Interviewer: A glutamate at the very end of the target chain marks this site, beside an exposed strand edge and a helix. The target is a CASTOR ACT domain-containing protein from Harpellales, possibly just one domain of it.

The target sequence: MELWVIRVDRSVGFSVGSELSPLLEKLDFYNFTLTSNEQSLVIGSKRKSDLESVETAISSALSNLKTGSQGIAKDELFKVERGWNGLVVNGQLDFGLVGILAHISGILAAQKISIFAISTYDTDYILLKEDNMEKAIEKLIEAKISVE

The starting minibinder, 82 residues long: MLRIIGPGSVVFRATEREARRVERQLRRDYPGNRRARSQALGPEAREAAARDPDADVVVLVNFPPDVDTDEARAALRRYLAQ

Predicted structure:
């Protein structure tokens, strides 16, 4: 699935998770974190048009906020980062279940590969920039971690 | 085990001969696409593969980004069967 990482400024006055719920529910993957300081959204779909619909809906909501108000540059209010790829923990690793994320992230950190990690109830998702995928997979395999 | 979930990328274990077959098929199906390629991982594996068609290699195959990973795996299975 194609993966995008999105930041929405907290000051926009709406929750992306609440406002875009019908669009987000159509995706193959989304993760939404809302705090007093940030809105962080990761979206994934087999259909790129579903990702584009989310981006368009955010842009439209932002444009409505700017009607009759002082403009803030759109790139300060929300950012879309494309060119992400990902790995998911599927099945057991040979060194057991405890510390799987720490082990993998340690291997990648030694190569100065930045990751975006999402832990769920069932598994860990490890996102990285596409340009780092070859080196990341190589180092994981050298460390005896199966990748498929 | 880690599974790739991003667009169009697949990892497989093969001989260098099989990897070359996959690359020929990939070039046939996606002519001129710069992202559609296969490559052996690691400099030592690349050196060994250059000398021995029966050497075991780990290969990363990139399909165009509009090819889903499941479609890519299915295409890879067809390439290896030829």
């Amino acid at each position: 699935m194609e993966l995008w990482v999105i930041r929405v400024d907290r000051s926009v006055g709406f929750s992306v998770g609440s406002e875009l719920s019908p669009l987000l529910e159509k995706l193959d993957f989304y993760n939404f974190t809302l705090t007093s300081n940030e809105q962080s959204l990761v979206i994934g779909s087999k259909r790129k048009s579903d990702l584009e619909s989310v981006e368009t809906a955010i842009s439209s909501a932002l444009s409505n906020l700017k009607t009759g108000s002082q403009g803030i540059a759109k790139d300060e209010l929300f950012k879309v980062e494309r060119g992400w790829n990902g790995l998911v923990v599927n099945g057991q690793l040979d060194f057991g279940l405890v510390g799987i994320l720490a082990h993998i992230s340690g291997i990648l950190a030694a190569q100065k590969i930045s990751i975006f990690a999402i832990s769920t109830y069932d598994t860990d998702y490890i996102l990285l920039k596409e340009d780092n995928m070859e080196k990341a997979i190589e180092k994981l395999i050298e460390a005896k971690i199966s990748v498929e | 085990m880690l599974r790739i979930i991003g667009p169009g990328s697949v990892v497989f274990r093969a001989t260098e001969r099989e990897a070359r077959r996959v690359e020929r098929q990939l070039r046939r199906d996606y002519p001129g696409n710069r992202r559609a390629r296969s490559q052996a991982l690691g400099p030592e594996a690349r050196e060994a593969a250059a000398r021995d068609p029966d050497a075991d290699v780990v290969v990363l195959v990139n399909f165009p980004p509009d090819v889903d990973t499941d479609e890519a795996r299915a295409a890879l299975r067809r390439y290896l069967a030829q």

How do they meet?

Designer: Nothing here has been made or assayed; structures and outcomes alike are computed. The binder's first strand forms backbone hydrogen bonds with target Val88 and Asn90 on one side, and Ser146 and that terminal Glu148 on the other. The binder's sheet and loops cover the target helix running from Glu130 to Glu142.

Interviewer: How does the binder mutation Arg73→Lys alter the interaction?

Designer: The predicted interaction is essentially unaltered. Arg73, in a binder helix, hydrogen-bonds to the backbone of target Glu148, while the shorter lysine finds no lasting partner. That bond seems dispensable, but with nothing gained, arginine stays.

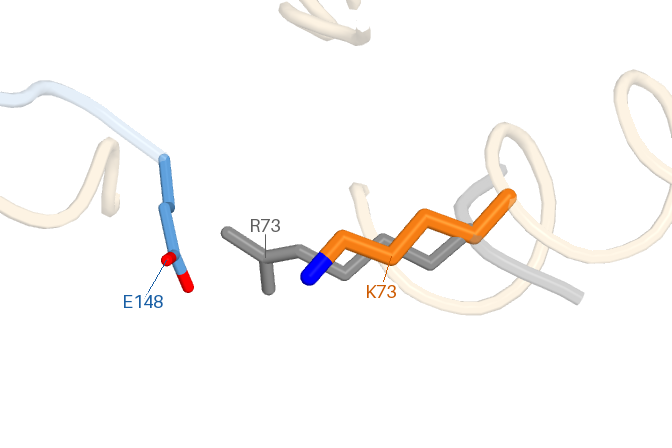
Arg73→Lys near target Glu148, with the old side chain gray, the new one orange and target residues blue. Throughout, dashed lines are the polar contacts of just the one model drawn; only those that persist from model to model count as bonds in the text.

Interviewer: Is the Gly42→Ile mutant worse at binding than the best design so far?

Designer: Yes, far worse in the prediction. The backbone of this loop glycine hydrogen-bonds to target Glu138; with isoleucine, the binder has no reliable placement. A branched side chain may crowd the helix or forbid the loop's shape. Glycine stays.

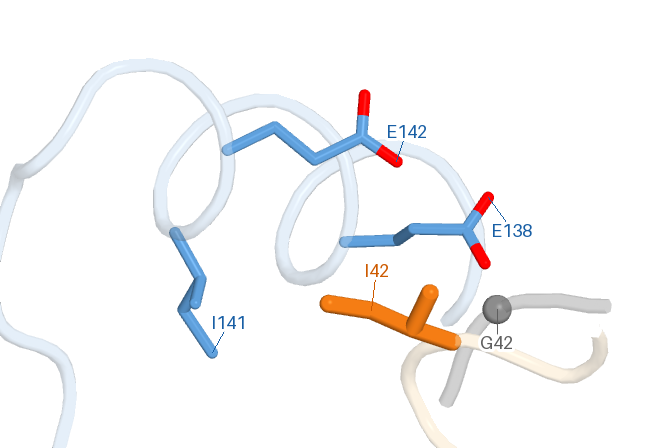
Gly42→Ile laid onto the earlier pose, with target Glu138, Ile141 and Glu142.

Interviewer: Does Arg3→Phe + Pro43→Leu give better affinity?

Designer: No, much poorer predicted affinity. Binder Arg3 pairs its backbone with target Val88 and lies against Glu148, while Pro43, in a binder helix, grazes Glu138. The mutant cannot be placed with confidence, and either mutation could be responsible. Neither is kept.

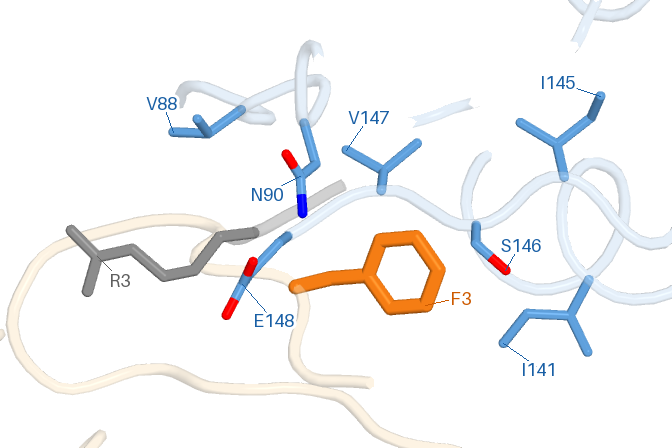
Arg3→Phe, with target residues including Val88, Asn90 and Glu148.

Interviewer: Is Ala40→Leu worse at binding the target?

Designer: No, it is predicted to be better, and becomes the best design so far. Neither side chain at this strand position steadily contacts the target. Elsewhere, binder Leu2 gains contact with target Leu87, and binder Ile4 with Glu148. The benefit may be indirect, through the binder's own packing.

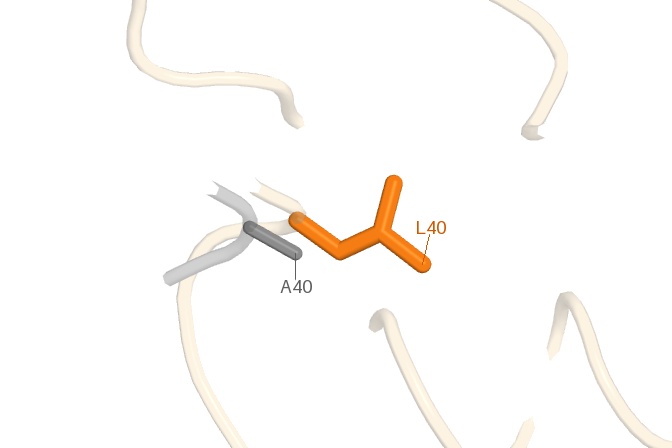
Ala40→Leu, with no target residue close enough to draw.

Interviewer: Would Asn62→Ile help or hurt?

Designer: Neither, really, as modelled. Asn62, on a binder strand, has no steady partner, and isoleucine only brushes target Glu134. Binder Arg37 gains a salt bridge to that glutamate, and Ile4 replaces Leu2 against target Leu87. These shifts bring no clear advantage, so asparagine remains.

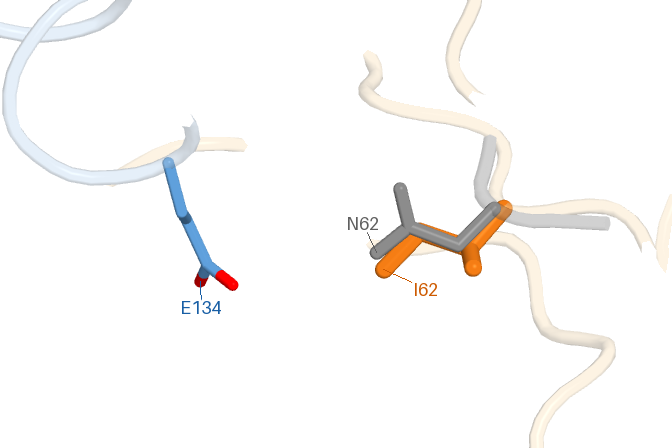
Asn62→Ile beside target Glu134.

Interviewer: What does Ile4→Asn + Gly42→Arg do to the interaction?

Designer: The predicted interaction is greatly diminished, with no dependable binding arrangement. Binder Ile4 lies against target Met133, Ile137 and Val147, a greasy patch that should suit asparagine poorly. But Gly42, skimming Glu138, is also replaced, and isoleucine there was already damaging, so I cannot divide the blame. Both are dropped.

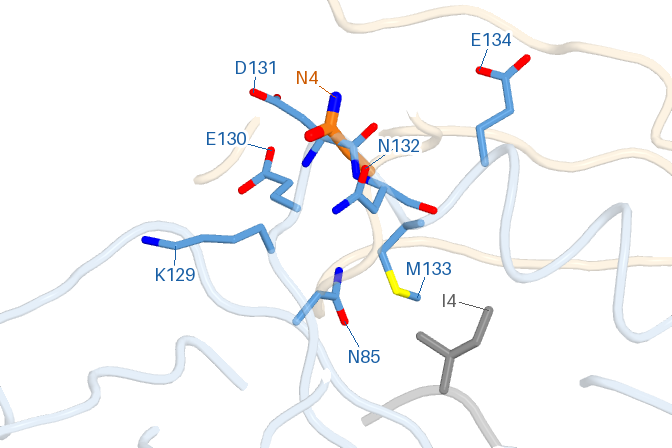
Ile4→Asn laid onto the earlier pose, with target residues including Asn85, Glu130 and Met133.

Interviewer: Does Pro65→Arg bind worse than the best design so far?

Designer: No, it is predicted to bind better, and we carry it forward. The loop proline has no steady target contact. Arginine forms salt bridges with target Glu2 and Glu130, rests against Gly83 and hydrogen-bonds to the Trp84 backbone. A long, positive side chain plausibly suits this acidic corner.

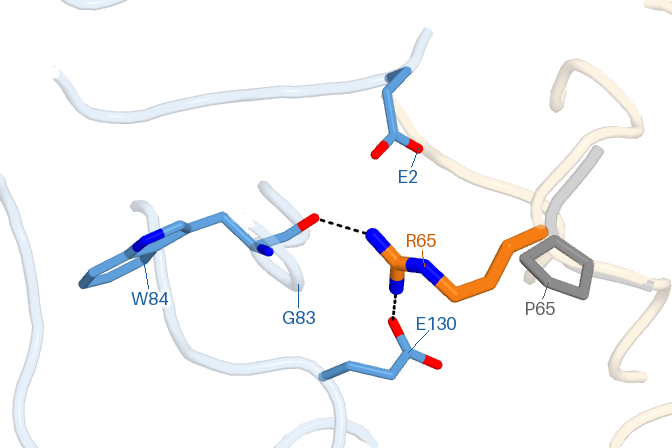
Pro65→Arg, with target Glu2, Gly83, Trp84 and Glu130.

Interviewer: Does Arg35→Ile + Gln39→Asn improve affinity?

Designer: No, the computed affinity is far poorer. Binder Arg35 loses its salt bridge to target Glu130, and asparagine, shorter than glutamine, loses the hydrogen bond to Glu134. Binder Leu41 also leaves Ile137 and Glu138. The hold on the target helix appears to loosen, though neither mutation is isolated. We keep neither.

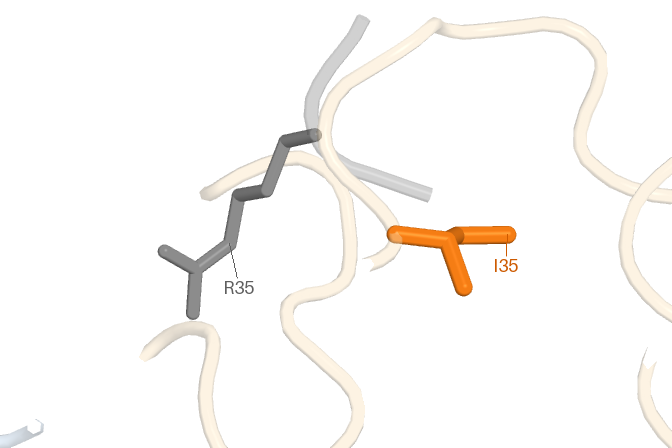
Arg35→Ile, with the old binder laid onto the new pose and no target residue close enough to draw.

Interviewer: Is Gln39→Arg + Arg65→Pro worse at binding the target?

Designer: Yes, it is predicted to be worse. Binder Arg39 makes a salt bridge where glutamine hydrogen-bonded to target Glu134, but restoring proline removes the links to Glu2, Trp84 and Glu130. The new bridge apparently fails to make up for them, so the pair is set aside.

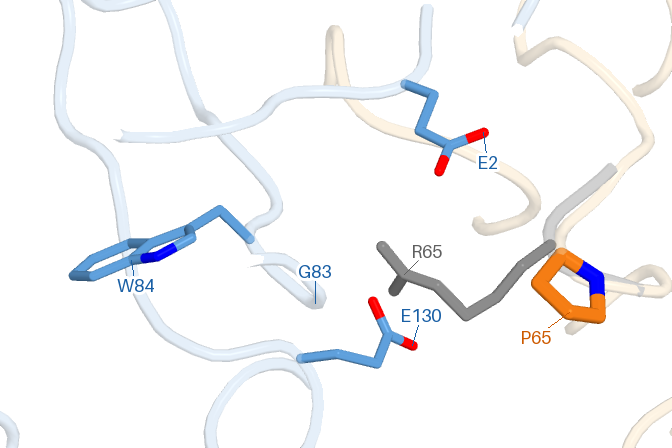
Arg65→Pro, with target Glu2, Gly83, Trp84 and Glu130.

Interviewer: Would Val57→Ile help or hurt?

Designer: It is expected to hurt, so valine stays. Neither residue at this strand position steadily touches the target. Small contacts shift elsewhere, including the loss of binder Gly6's hydrogen bond to target Asn85, but they don't clearly explain the result.

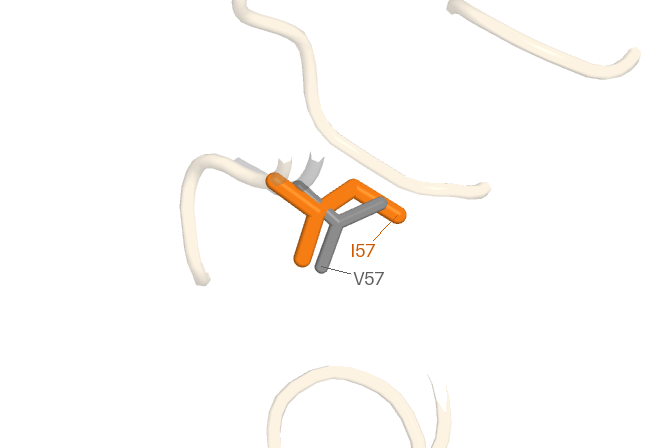
Val57→Ile, with no target residue near enough to show.

Interviewer: How does Arg3→Glu + Gln39→Glu change the interaction?

Designer: The modelled interaction is diminished. Binder Glu3 keeps the backbone pairing with target Val88 and hydrogen-bonds to Asn90, but loses the salt bridge arginine makes here with Glu148. Binder Glu39 puts a negative charge beside target Glu134. Adding acids to an acidic surface is the likely problem, and both are discarded.

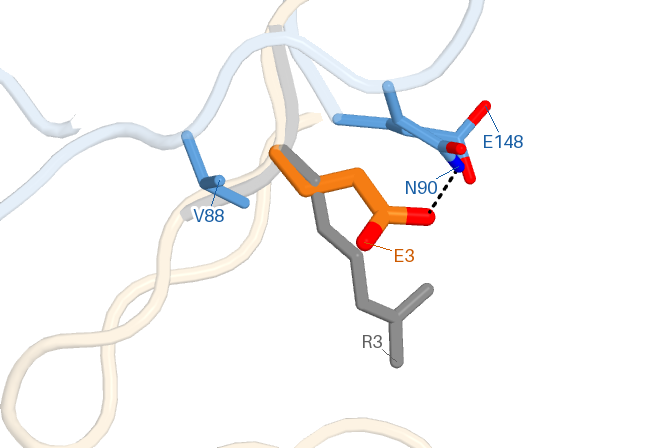
Arg3→Glu, with target Val88, Asn90 and Glu148.

Interviewer: Is the Ser9→Ile + Val58→Pro mutant a worse binder?

Designer: No, the prediction is better, making it the best design so far. Ser9, on the binder's second strand, only skims target Asn85 and Glu130, whereas isoleucine settles against Met133. Pro58 touches target Ile141, as valine did. The added hydrophobic contact is a plausible reason, but the mutations come together, so neither gets sole credit.

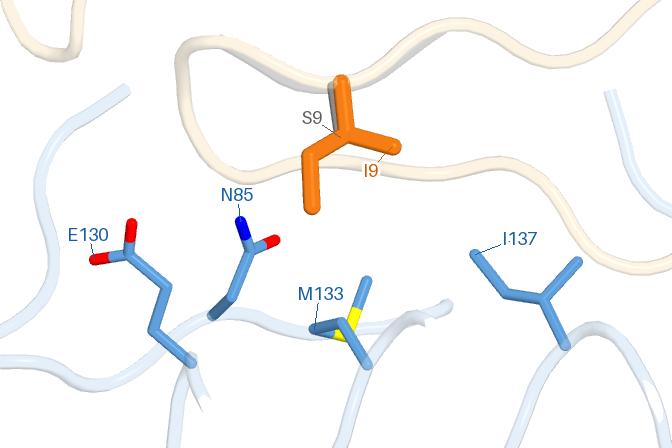
Ser9→Ile, with target Asn85, Glu130, Met133 and Ile137.

Interviewer: Does Leu2→Asn give better affinity?

Designer: No, far poorer predicted affinity, and no trustworthy placement. Binder Leu2 nestles among target Leu87, Val89, Ile104, Leu140 and Ile145 while its backbone bonds to Ser146 and Glu148. Asparagine is similar in size, but burying its polar amide in that pocket is probably costly. Leucine stays.

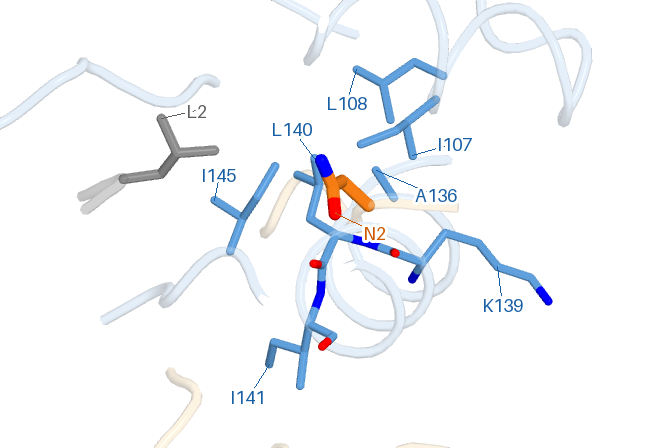
Leu2→Asn laid onto the earlier pose, with target residues including Leu140, Ile141 and Ile145.

Interviewer: Is Leu2→Thr worse at binding the target?

Designer: Yes, it is predicted to be much worse, again without a convincing arrangement. Threonine generally suits strands, but it is shorter than leucine and carries a hydroxyl. Together, these mutants suggest that the pocket needs a sizeable nonpolar side chain, so we retain Leu2.

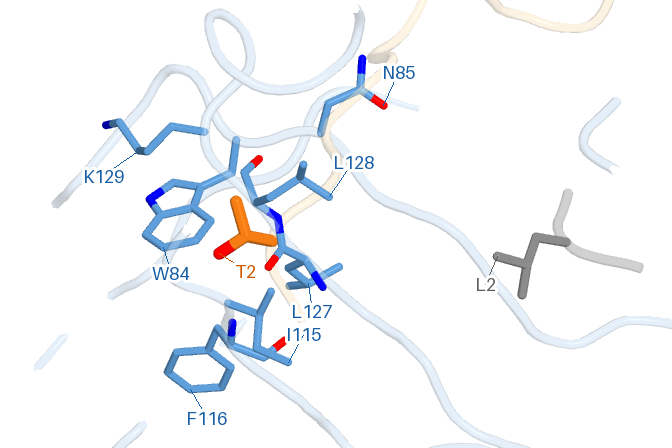
Leu2→Thr laid onto the earlier pose, with target residues including Trp84, Phe116 and Leu127.

Interviewer: Would Arg3→His + Val11→Ile help or hurt?

Designer: It hurts the predicted binding badly. Binder His3 keeps the Val88 pairing and hydrogen-bonds to target Asn90 and Glu148, while Ile11 adds target Val147 to its Ile137 contact. However, binder Ile4 leaves target Leu87, and Pro58 leaves Ile141. The binder may sit differently, but the contacts don't account for so large a drop. Neither mutation is kept.

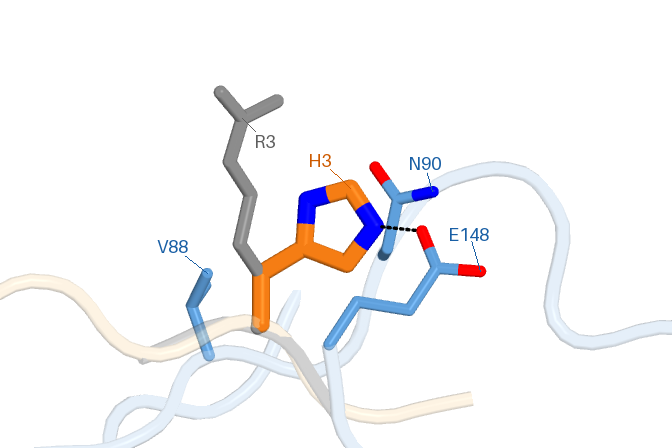
Arg3→His, with target Val88, Asn90 and Glu148.

Interviewer: How does Ile9→Leu affect the interaction?

Designer: It leaves the computed interaction about the same. Both side chains rest on target Met133, suggesting that hydrophobic bulk matters more here than the exact branching. Isoleucine remains.

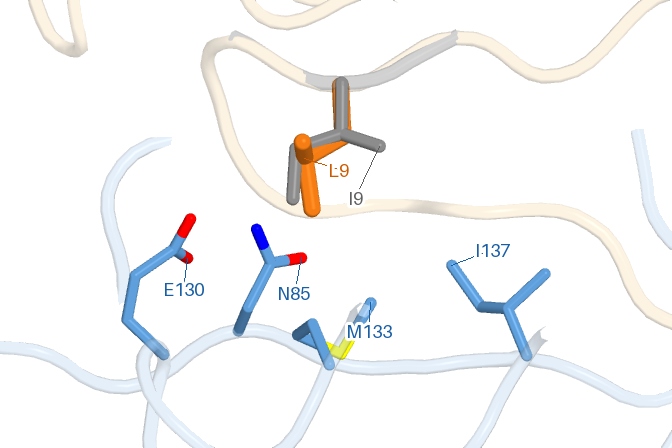
Ile9→Leu, with target Asn85, Glu130, Met133 and Ile137.

Interviewer: Does Leu41→Ala + Thr69→Pro bind worse than the best design so far?

Designer: No, it is predicted to bind better, and both are adopted. Binder Leu41 lies against target Ile137 and Glu138, while alanine only grazes Glu138 and Ile141. Pro69, like threonine, just brushes target Met1. Binder Arg35 loses its bridge to Glu130, but Ile9 gains target Glu134 and Ile137, and Val11 gains Val147. A smaller loop residue may let the sheet settle closer, though the proline could contribute too.

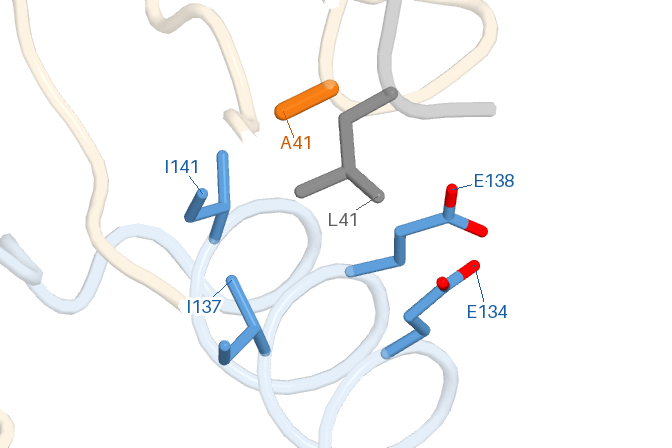
Leu41→Ala, with target Glu134, Ile137, Glu138 and Ile141.

Interviewer: Does Pro7→His + Gln39→Arg give better affinity?

Designer: No, poorer predicted affinity, so neither is kept. Binder His7 adds contact with target Met1 and a hydrogen bond to Glu130, and Arg39 bridges to Glu134 and Glu138. Binder Ile5 trades target Leu3 for Leu87. The contacts offer little explanation; losing proline's rigidity in the loop is one possibility.

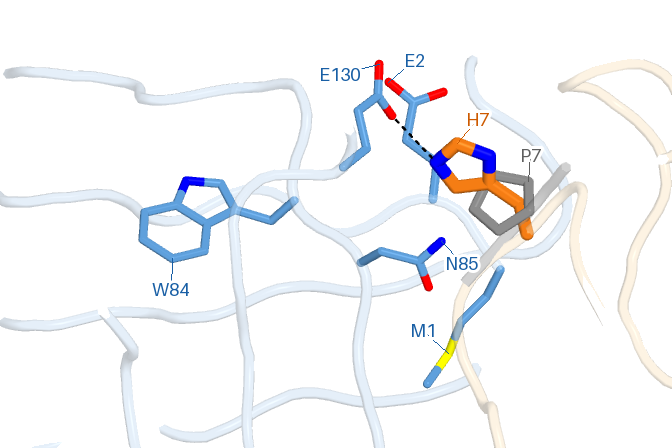
Pro7→His, with target Met1, Glu2, Trp84, Asn85 and Glu130.

Interviewer: Which design is best overall?

Designer: The one carrying Ser9→Ile + Ala40→Leu + Leu41→Ala + Val58→Pro + Pro65→Arg + Thr69→Pro. It is predicted to bind far better than the start, with a confidently modelled interface.

Its sequence: MLRIIGPGIVVFRATEREARRVERQLRRDYPGNRRARSQLAGPEAREAAARDPDADVPVLVNFPRDVDPDEARAALRRYLAQ

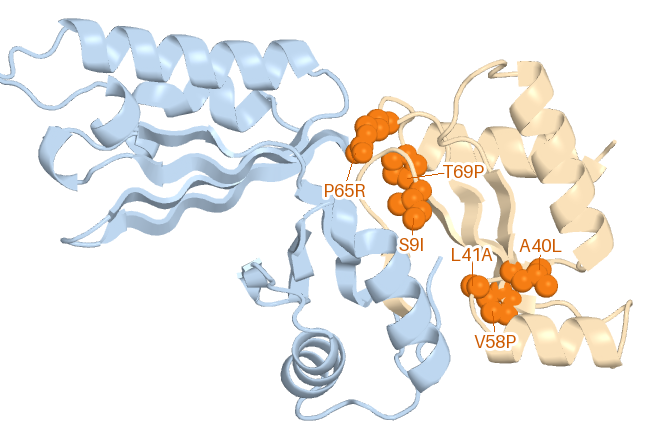
The final complex, with the target pale blue, the binder pale orange and side chains that differ from the start as orange spheres.

Interviewer: What does this target want from a binder?

Designer: The predictions favor a first strand that pairs with the target backbone on both sides and places a leucine-like side chain at binder position 2, in the pocket around target Val89, Ile104 and Leu140. Hydrophobic residues at binder positions 4, 9 and 11 cover target Met133, Ile137 and Val147, with isoleucine or leucine serving equally at 9. Binder Ile5 covers target Val88 and Tyr125, while Pro58 and Leu60 lie along the target helix.

Around that core, they favor positive or neutral polar partners for the target's glutamates: binder Arg65 for Glu130, Gln39 for Glu134 and Arg3 for Glu148. Only Arg65 is supported by a lone mutation. Leucine at binder position 40 helps without steady contact, and alanine at 41 is favored together with Pro69.

They argue against polar residues in the Leu2 pocket, bulk in place of binder Gly42 and, less certainly, added acids facing the target's glutamates. Extra hydrogen bonds and salt bridges are not enough by themselves, since several mutants gain them and are still predicted to bind worse.